# Designing a nanobody against the MGS-like domain of carbamoyl phosphate synthase

A binder at this site has to cover exposed hydrophobic side chains while accommodating the charged ones beside them, since burying a charge without a partner is costly. The target is the MGS-like domain of the carbamoyl phosphate synthase large chain from Macrococcus caseolyticus, and the binder is a nanobody (VHH). All structures and binding effects described here are predicted by computation, and none is measured.

Target sequence: LQVKDHGTVLITVADKDKAEALGLAKRFHEVGYRIMATSGTAKLLKENDIPVVEVSKIGNEFNLLDVIRDGHVQIVINTMTKGKQIERDGFQIRRDSVDNGVPCLTSLDTARALLEVIESMTFNMNQM

Starting nanobody: EVQLVESGGGLVQAGGSLRLSCVASGIISDNYFMAWYRQPPGNERDWVATISNRIIKYADSVKGRFTVSRDNAKNTLYLQMNSLEPEDTATYYCWDRYSDIWGQGTLVTVSS

Predicted complex (target, then binder):
């Protein structure tokens, strides 16, 4: 495995989670991940100088489901918010992630745990 | 540094064709993700087409008339525009979504 992995993480999280997601996104970026995010999350990342590819919500042309289906994304982080439409979108995201073999993490605690493993692997590769 | 330069725009009569080019200098993504947008005079940029790994998608307004292709050896993205209508008049931009770099644009004017 080469240092600076070429994976992409898609982040689409509830407003209450955006501040914590920002910290995770920065750490993913530092270990070599590209970040994709929906508009609210993407705006926050851009304001904090984290490179991000903005993707559209479901229902628009070439949206987050398309990037999952097209193989751009290796990890999805999607947290739930209230609302019937948001619950339906979350279901579609998780379903398409499974169908395309992409891990879909539905809590930031789980995402953080995975990131810690990735960081450990990256550190070990740099020690060699 | 990524730079994108569009060319091929010009004046054409309705029903005509143009082929636009977008030449990328420097950076090649092995995970391709680029788009064409256009900005009609006095309006916001409108999505035209996206070319991405295995998927090409077109806006409904251009389906069947416009075709996107790429030449990886030349780092060039193409937009073949057929059956042009006056409503296609716009400045056309290419966009590399991974680097978030836009070209300068090339003006297409379709006269009736």
């Amino acid at each position: 495995l080469q240092v600076k992995d070429h994976g992409t993480v898609l982040i689409t999280v509830a407003d209450k989670d955006k501040a914590e997601a920002l910290g995770l996104a920065k750490r993913f970026h530092e270990v070599g991940y590209r970040i994709m995010a929906t508009s609210g999350t993407a705006k926050l990342l851009k304001e904090n100088d984290i490179p991000v590819v903005e993707v559209s919500k479901i229902g628009n042309e070439f949206n987050l489901l398309d990037v999952i289906r097209d193989g751009h994304v290796q990890i999805v982080i999607n947290t739930m918010t209230k609302g019937k439409q948001i619950e339906r979108d979350g279901f579609q995201i998780r379903r398409d992630s499974v169908d395309n073999g992409v891990p879909c993490l539905t809590s930031l605690d789980t995402a953080r745990a995975l990131l810690e493993v990735i960081e450990s692997m990256t550190f070990n590769m740099n020690q060699m | 540094e990524v730079q994108l330069v569009e060319s091929g725009g010009g004046l054409v009569q309705a029903g005509g064709s143009l082929r636009l080019s977008c030449v990328a200098s420097g950076i090649i993504s092995d995970n391709y993700f680029m788009a064409w947008y256009r900005q009609p005079p006095g309006n916001e940029r409108d999505w035209v087409a996206t070319i991405s790994n295995r998927i090409i998608k077109y806006a409904d307004s251009v389906k069947g008339r416009f075709t996107v292709s790429r030449d990886n050896a030349k780092n060039t993205l193409y937009l073949q525009m057929n059956s042009l209508e006056p409503e296609d008049t716009a400045t056309y931009y290419c966009w590399d979504r991974y680097s978030d770099i836009w070209g300068q644009g090339t003006l297409v004017t379709v006269s009736s």

Numbering runs sequentially along each chain and follows no antibody scheme. On the target, Met36, Val53, Phe62 and Val67 form a hydrophobic patch, with Arg34 and His72 alongside. Acidic residues lie nearby, including Glu61 in a loop and Asp66 and Asp70 on a helix.

Each round makes substitutions in the parent sequence, meaning the best design so far, and is compared with it.

## 1. Arg97 to Trp

Binder Arg97, in CDR3, hydrogen-bonds to the backbone of target Glu54. Assuming the binder acquires Trp here, the complex is predicted to be far less stable. No reliable binding arrangement emerges, perhaps because the rigid indole is too bulky for the space available. The parent sequence stays.

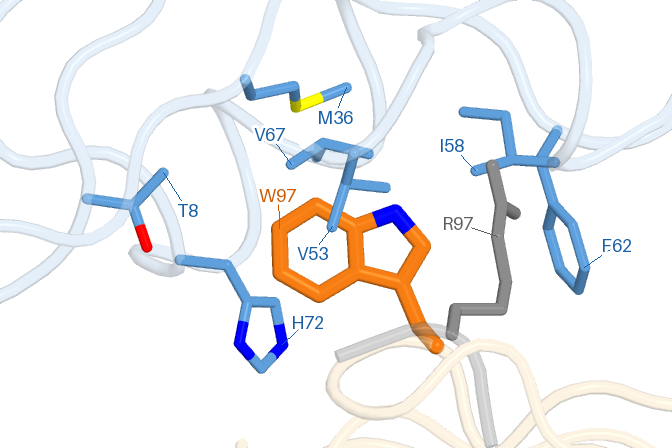
Arg97 to Trp near target Met36, Val53, Phe62 and Val67, with the old side chain gray, the new one orange and target residues blue. In every panel, a dashed line is a polar contact in that particular model; some don't hold up in repeat predictions, and the text doesn't count them.

## 2. Ile28 to Thr

Binder Ile28, in CDR1, has no lasting contact with the target. It would seem that Thr leaves predicted affinity about where it was. Thr makes no regular contact either, and the loss of a hydrogen bond between binder Asn31 and target His72 carries no evident cost. The substitution is not kept.

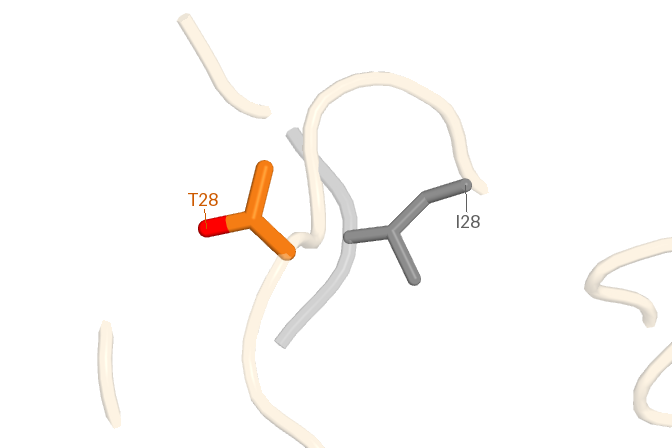
Ile28 to Thr, with no target residue close enough to be drawn.

## 3. Ile55 to Pro

Binder Ile55, in CDR2, rests against target Phe62 and Asp70, and its backbone hydrogen-bonds to Asp70. When Pro is introduced, predicted binding weakens sharply, and the nanobody can no longer be placed with confidence. Proline lacks an amide hydrogen and restricts the backbone, so it may both remove that bond and distort the loop. Ile55 remains.

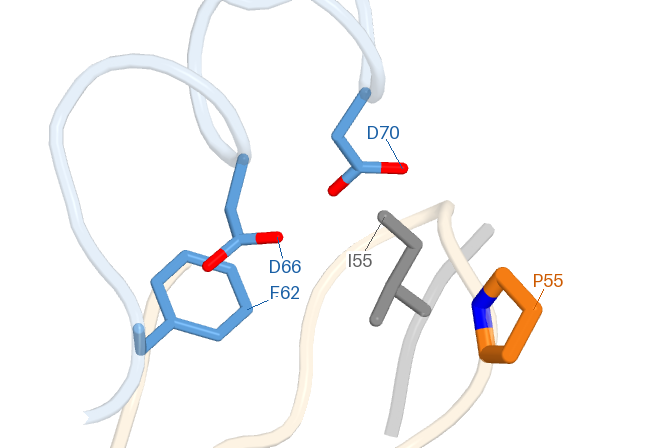
Ile55 to Pro, laid onto the earlier design's pose, beside target Phe62, Asp66 and Asp70.

## 4. Phe33 to Val and Tyr98 to Phe

Binder Phe33, in CDR1, lies across target Met36, Val53, Phe62, Val67 and His72. Binder Tyr98, in CDR3, meets target Arg34, Met36, Val53 and His72, hydrogen-bonding to the last. The modeled complex suggests that the pair makes essentially no difference to binding.

Val33 reaches only target Phe62 and His72, while Phe98 keeps the packing without the hydrogen bond. Binder Arg97 now touches target Phe62, which may offset some of the loss. Neither substitution is carried forward.

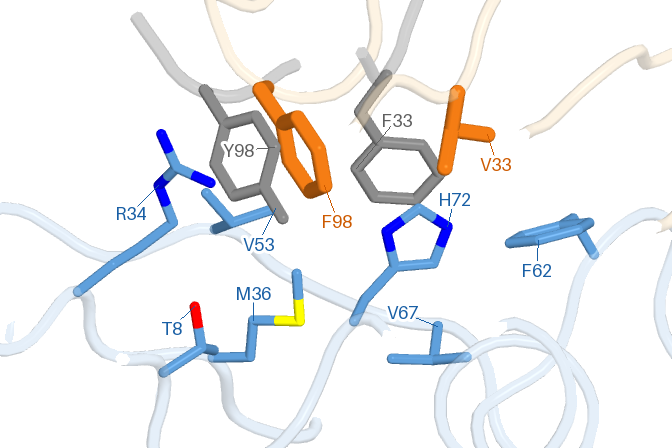
Phe33 to Val and Tyr98 to Phe among target Arg34, Met36, Val53, Phe62, Val67 and His72.

## 5. Tyr32 to Asn

Binder Tyr32, in CDR1, only grazes target His72. With Asn in its place, the complex is expected to be much less stable, and no dependable model of it forms. So slight a contact does not explain this, though the ring may support the shape of CDR1. Tyr32 is retained.

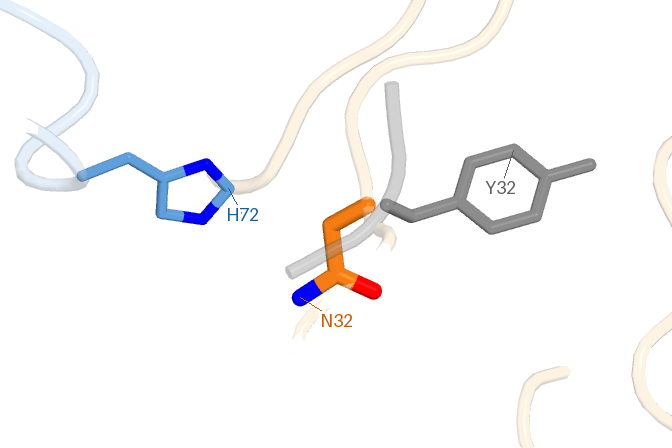
Tyr32 to Asn near target His72.

## 6. Phe33 to Leu and Ile55 to Met

Binder Phe33 covers the hydrophobic patch, and Ile55 lies against target Phe62 and Asp70. It would seem that these substitutions leave predicted affinity lower.

Leu33 touches only target Phe62. Met55 meets target Asp66 and Asp70 but loses Phe62 and the backbone hydrogen bond, and binder Ser52 loses its bond to target His72. Thinner hydrophobic coverage is a plausible cause, although the two effects cannot be separated. The parent sequence is unchanged.

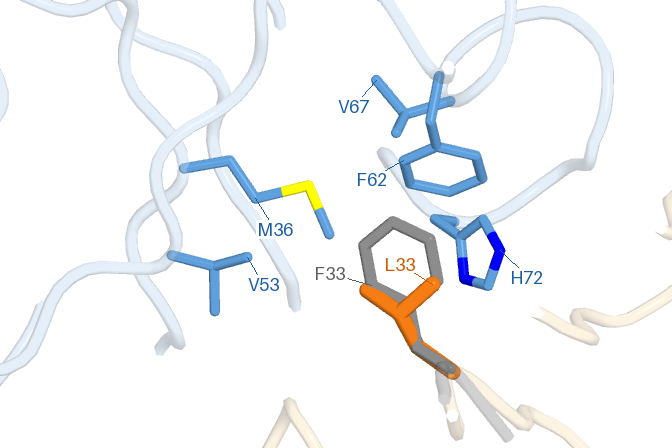
Phe33 to Leu facing target Met36, Val53, Phe62, Val67 and His72.

## 7. Ser29 to Asn and Ser52 to Arg

Binder Ser29, in CDR1, makes no regular target contact. Ser52, in CDR2, sits against target Phe62 and hydrogen-bonds to Asp70 and His72. When both substitutions are applied, modeled binding weakens greatly and the binder's position becomes uncertain. Arg probably overfills the space that suits a small hydroxyl, though Asn29 may contribute. Both serines stay.

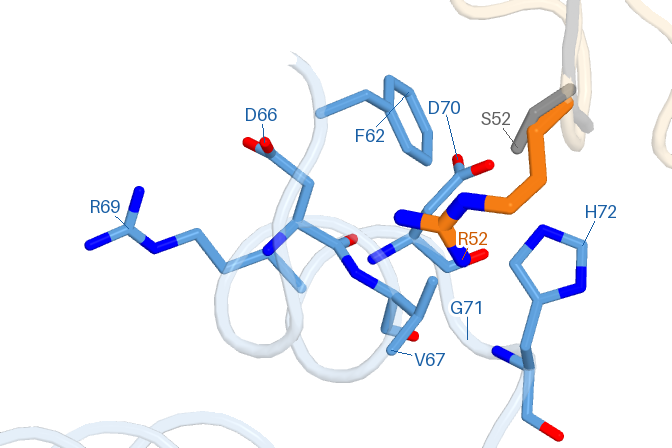
Ser52 to Arg, laid onto the earlier design's pose, near target Phe62, Asp70 and His72.

## 8. Ile55 to Lys

Binder Ile55 contacts the ring of target Phe62 as well as Asp70. The modeling suggests that Lys binds far more loosely than the parent sequence, with no trustworthy docked arrangement. A positive charge looks attractive beside target Asp66 and Asp70, but it apparently cannot replace a compact, branched hydrocarbon. Lys is discarded.

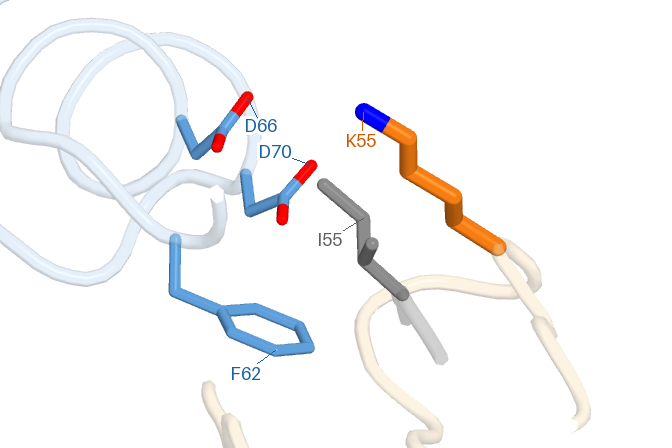
Ile55 to Lys beside target Phe62, Asp66 and Asp70.

## 9. Arg97 to Leu

Binder Arg97 reaches the backbone of target Glu54, at the edge of the hydrophobic patch. Assuming the binder acquires Leu here, the predicted complex is much less stable and has no well-defined geometry. Leu gives up the hydrogen bond and the charge, and may gain little in return while binder Phe33 occupies the patch. The parent sequence stands.

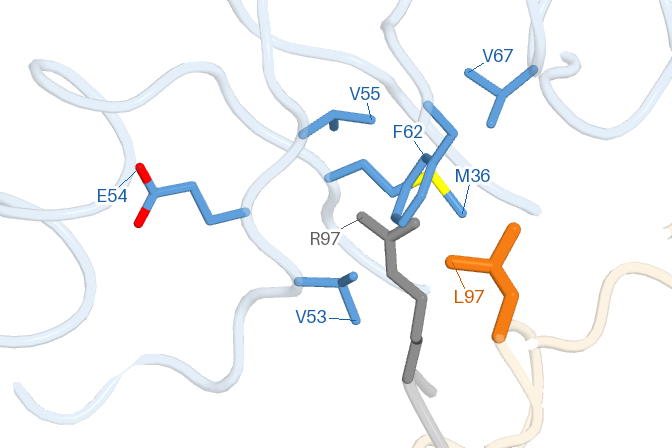
Arg97 to Leu near target Met36, Val53, Glu54 and Val55.

## 10. Phe33 to Val and Arg97 to Phe

Binder Phe33 spans target Met36, Val53, Phe62, Val67 and His72, while Arg97 bonds to the backbone of target Glu54. It would seem that the pair leaves predicted affinity higher, and this design becomes the parent sequence.

Val33 keeps target Phe62 and His72, and Phe97 settles onto target Met36, Val53, Val55 and Val67. Binder Lys57 gains hydrogen bonds to the backbone of target Asn60 and Glu61, and framework Trp47 meets target Asn60. The smaller residue at 33 probably makes room for a ring arriving from CDR3, which would also fit the failure of Trp97 and Leu97 alongside Phe33.

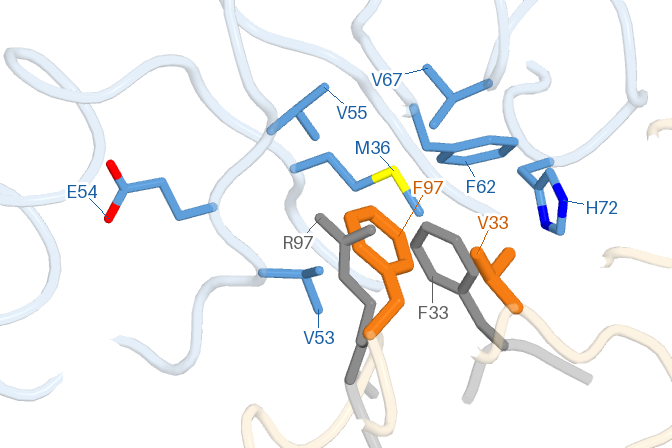
Phe33 to Val and Arg97 to Phe against target Met36, Val53, Val55, Phe62, Val67 and His72.

## 11. Ile55 to Phe and Tyr98 to Arg

Binder Ile55 now touches target Phe62, Asp66 and Asp70. Tyr98 lies against target Arg34, Met36 and Val53 and bonds to His72. When both are replaced, binding is expected to weaken severely, and no convincing complex appears. Phe55 may crowd the helix, and Arg98 may be repelled by target Arg34. Either could be responsible, and neither is kept.

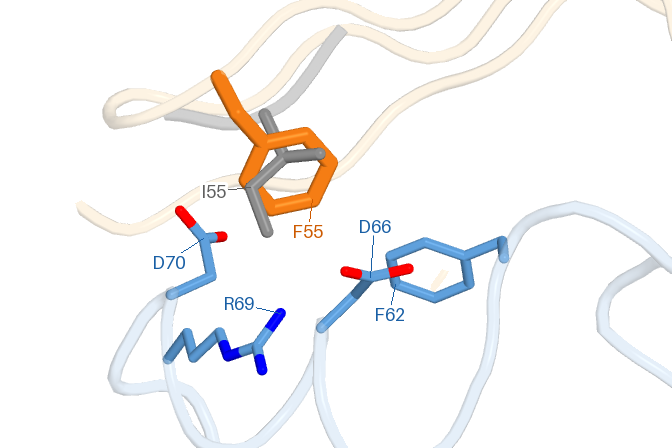
Ile55 to Phe near target Phe62, Asp66, Arg69 and Asp70.

## 12. Asn53 to Gln

Binder Asn53, in CDR2, hydrogen-bonds through its backbone to target Asp70. The modeled complex suggests that Gln tightens binding, and it joins the parent sequence. The contacts do not explain the gain: Gln53 has no persistent partner, and binder Ser52 and Ile55 lose touch with target Phe62.

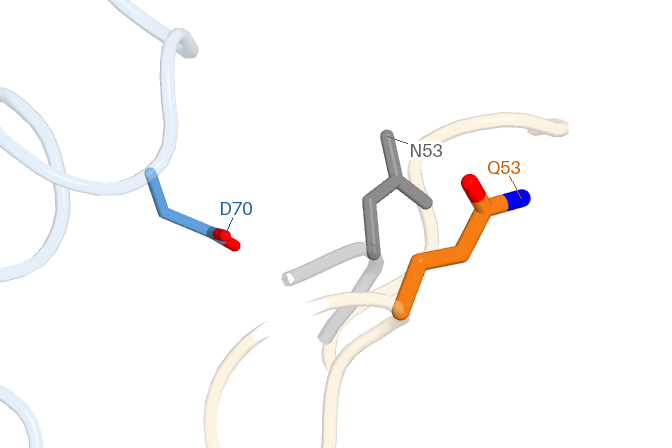
Asn53 to Gln near target Asp70.

## 13. Tyr98 to Phe

Binder Tyr98 sits against target Arg34, Met36 and His72, with a hydrogen bond to His72. Assuming the binder acquires Phe here, the complex is predicted to be about as stable as before. Phe keeps the packing and loses only the bond, suggesting that the ring matters more than the hydroxyl. Tyr98 stays.

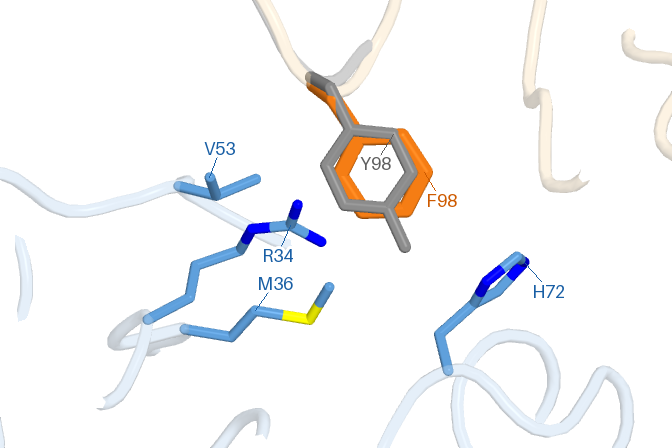
Tyr98 to Phe beside target Arg34, Met36, Val53 and His72.

## 14. Ile28 to Thr

Binder Ile28 remains clear of the target in the current parent sequence. It would seem that Thr leaves computed affinity essentially where it was. As in round 2, neither side chain engages the target, which probably explains the tolerance. Thr is not adopted.

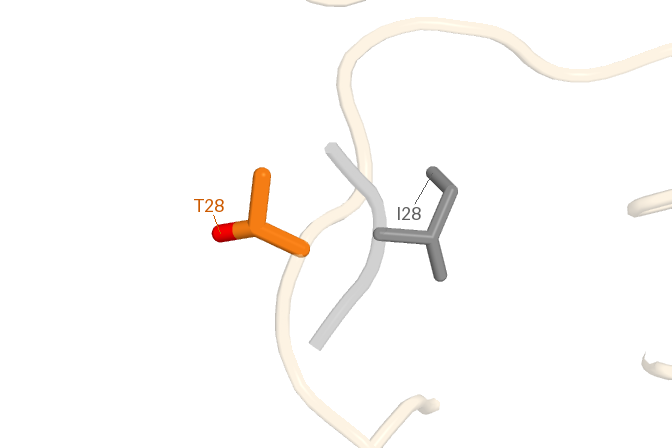
Ile28 to Thr, with no target residue within drawing range.

## 15. Val33 to Phe

Binder Val33 touches target Phe62 and His72, and this substitution restores the starting residue. When it is applied, predicted binding weakens markedly.

The nanobody shifts, and Phe33 meets target Ile58, Phe62 and His72. Binder Phe97 loses target Val55, binder Trp47 and Lys57 lose target Asn60, and binder Asp60 comes close to the like-charged target Glu61. Rings at both 33 and 97 apparently compete for space, so Val33 is retained.

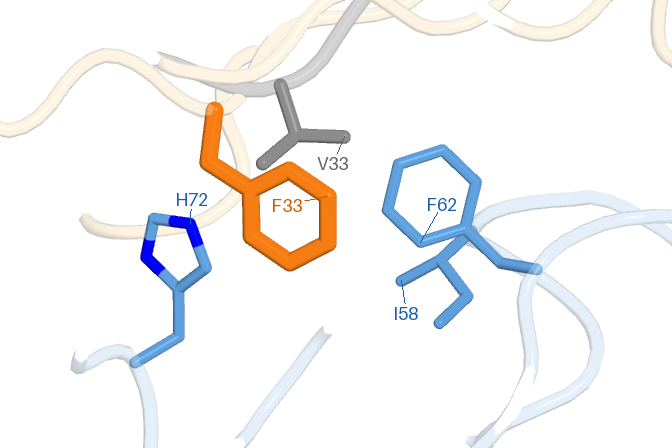
Val33 to Phe near target Ile58, Phe62 and His72.

## 16. Asp100 to Asn

Binder Asp100, in CDR3, has no consistent contact with the target. The modeled complex suggests that Asn strengthens binding, and it enters the parent sequence.

Asn100 also stays off the target, but binder Ile55 regains target Phe62 and binder Lys57 settles against target Glu61. Removing a negative charge may help at this acidic site, or CDR3 may adjust slightly. Any such effect is indirect.

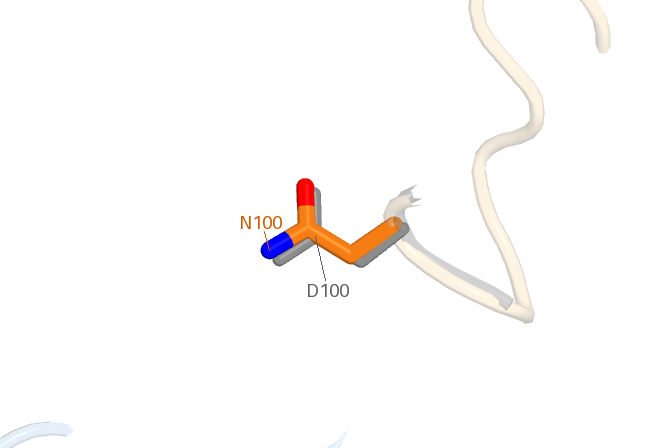
Asp100 to Asn, with no target residue near enough to appear.

## 17. Gln53 to Asn

Binder Gln53 only brushes target Asp70. Assuming the binder reverts to Asn, the complex is expected to be roughly as stable as before. Asn makes the same marginal contact, so the advantage seen in round 12 may be fragile or may depend on the rest of the sequence. Gln53 remains.

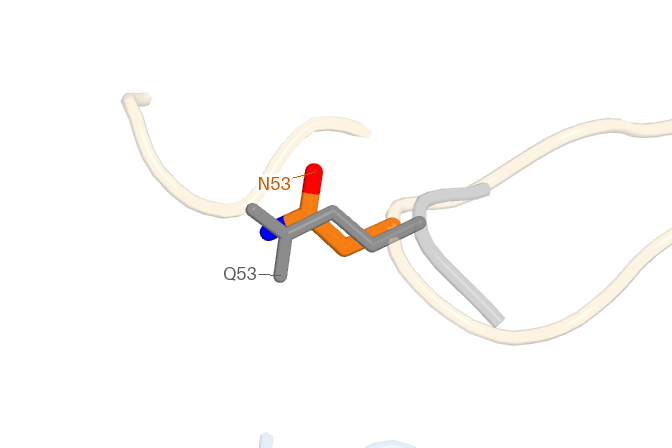
Gln53 to Asn, with no target residue close enough to be shown.

## 18. Lys57 to Arg and Tyr98 to His

Binder Lys57, in CDR2, forms a salt bridge with target Asp66 and bonds to the backbone of Asn60 and Glu61. Tyr98 contacts target Arg34, Met36, Val53 and His72. It would seem that the pair leaves predicted affinity far lower.

Arg57 keeps those polar bonds but approaches the positive target Arg69. His98 hydrogen-bonds to target Arg34 while losing Met36 and Val53, and binder Arg54 loses its salt bridge to target Asp70. Repulsion and reduced hydrophobic contact could both contribute. Neither substitution is carried forward.

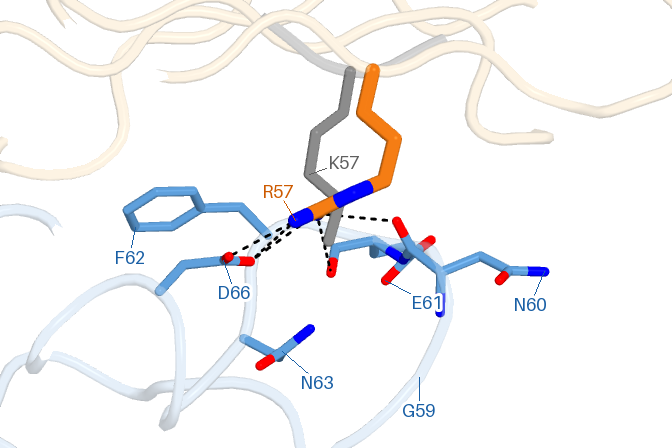
Lys57 to Arg near target Asn60, Glu61, Phe62 and Asp66.

## 19. Ile55 to Asp

Binder Ile55 nestles among target Phe62, Asp66 and Asp70. When Asp is introduced, predicted binding weakens drastically, with no credible placement of the nanobody. A carboxylate probably repels both aspartates and offers little to Phe62. Since Lys also fails here, shape and hydrophobicity seem to matter beyond charge. The parent sequence holds.

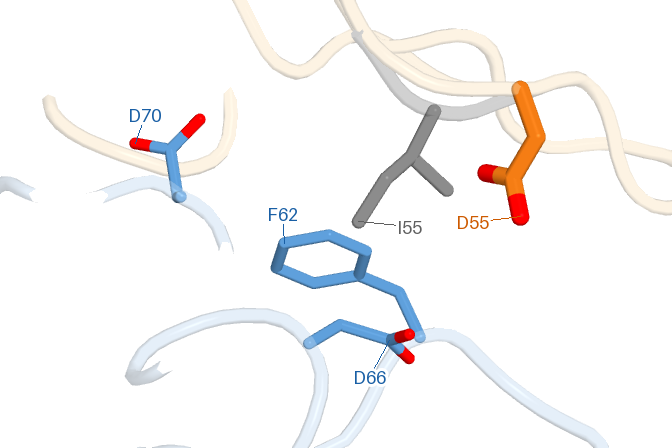
Ile55 to Asp beside target Phe62, Asp66 and Asp70.

## The resulting design

The best design is the one from round 16, carrying Phe33 to Val, Asn53 to Gln, Arg97 to Phe and Asp100 to Asn. It is predicted to bind far better than the starting nanobody, and its interface is modeled with confidence.

Final sequence: EVQLVESGGGLVQAGGSLRLSCVASGIISDNYVMAWYRQPPGNERDWVATISQRIIKYADSVKGRFTVSRDNAKNTLYLQMNSLEPEDTATYYCWDFYSNIWGQGTLVTVSS

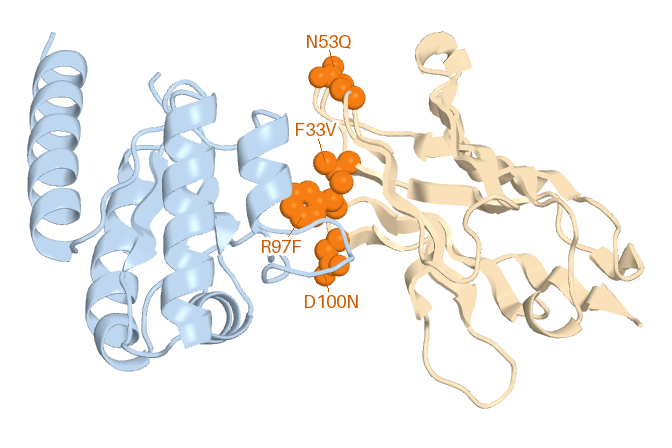
The whole final complex, with the target pale blue, the binder pale orange and side chains that differ from the start as orange spheres.

## What this target wants from a binder

On the hydrophobic patch, the predictions favor binder Phe97 over target Met36, Val53, Val55 and Val67, paired with a small Val33 against target Phe62 and His72. Binder position 98 suits Tyr or Phe beside target Arg34 and Met36.

Along the acidic helix, they favor the starting CDR2 contacts: Ser52 hydrogen-bonding to target Asp70, Arg54 and Lys57 forming salt bridges with target Asp70 and Asp66 respectively, and Ile55 against target Phe62. Framework Tyr37 and Trp47 engage target Glu61, and binder Asn31 bonds to target His72, though these residues are not varied. Away from direct contact, neutral Asn is preferred to Asp at binder position 100, while position 28 accepts Ile or Thr, and the preference for Gln at 53 is uncertain.

The predictions argue against Phe at both 33 and 97, Trp or Leu at 97 alongside Phe33, Asn in place of Tyr32, and proline or a charge at 55. Met or Phe at 55, Arg at 52 or 57, and Arg or His at 98 also warrant caution, although each is tested only together with another substitution.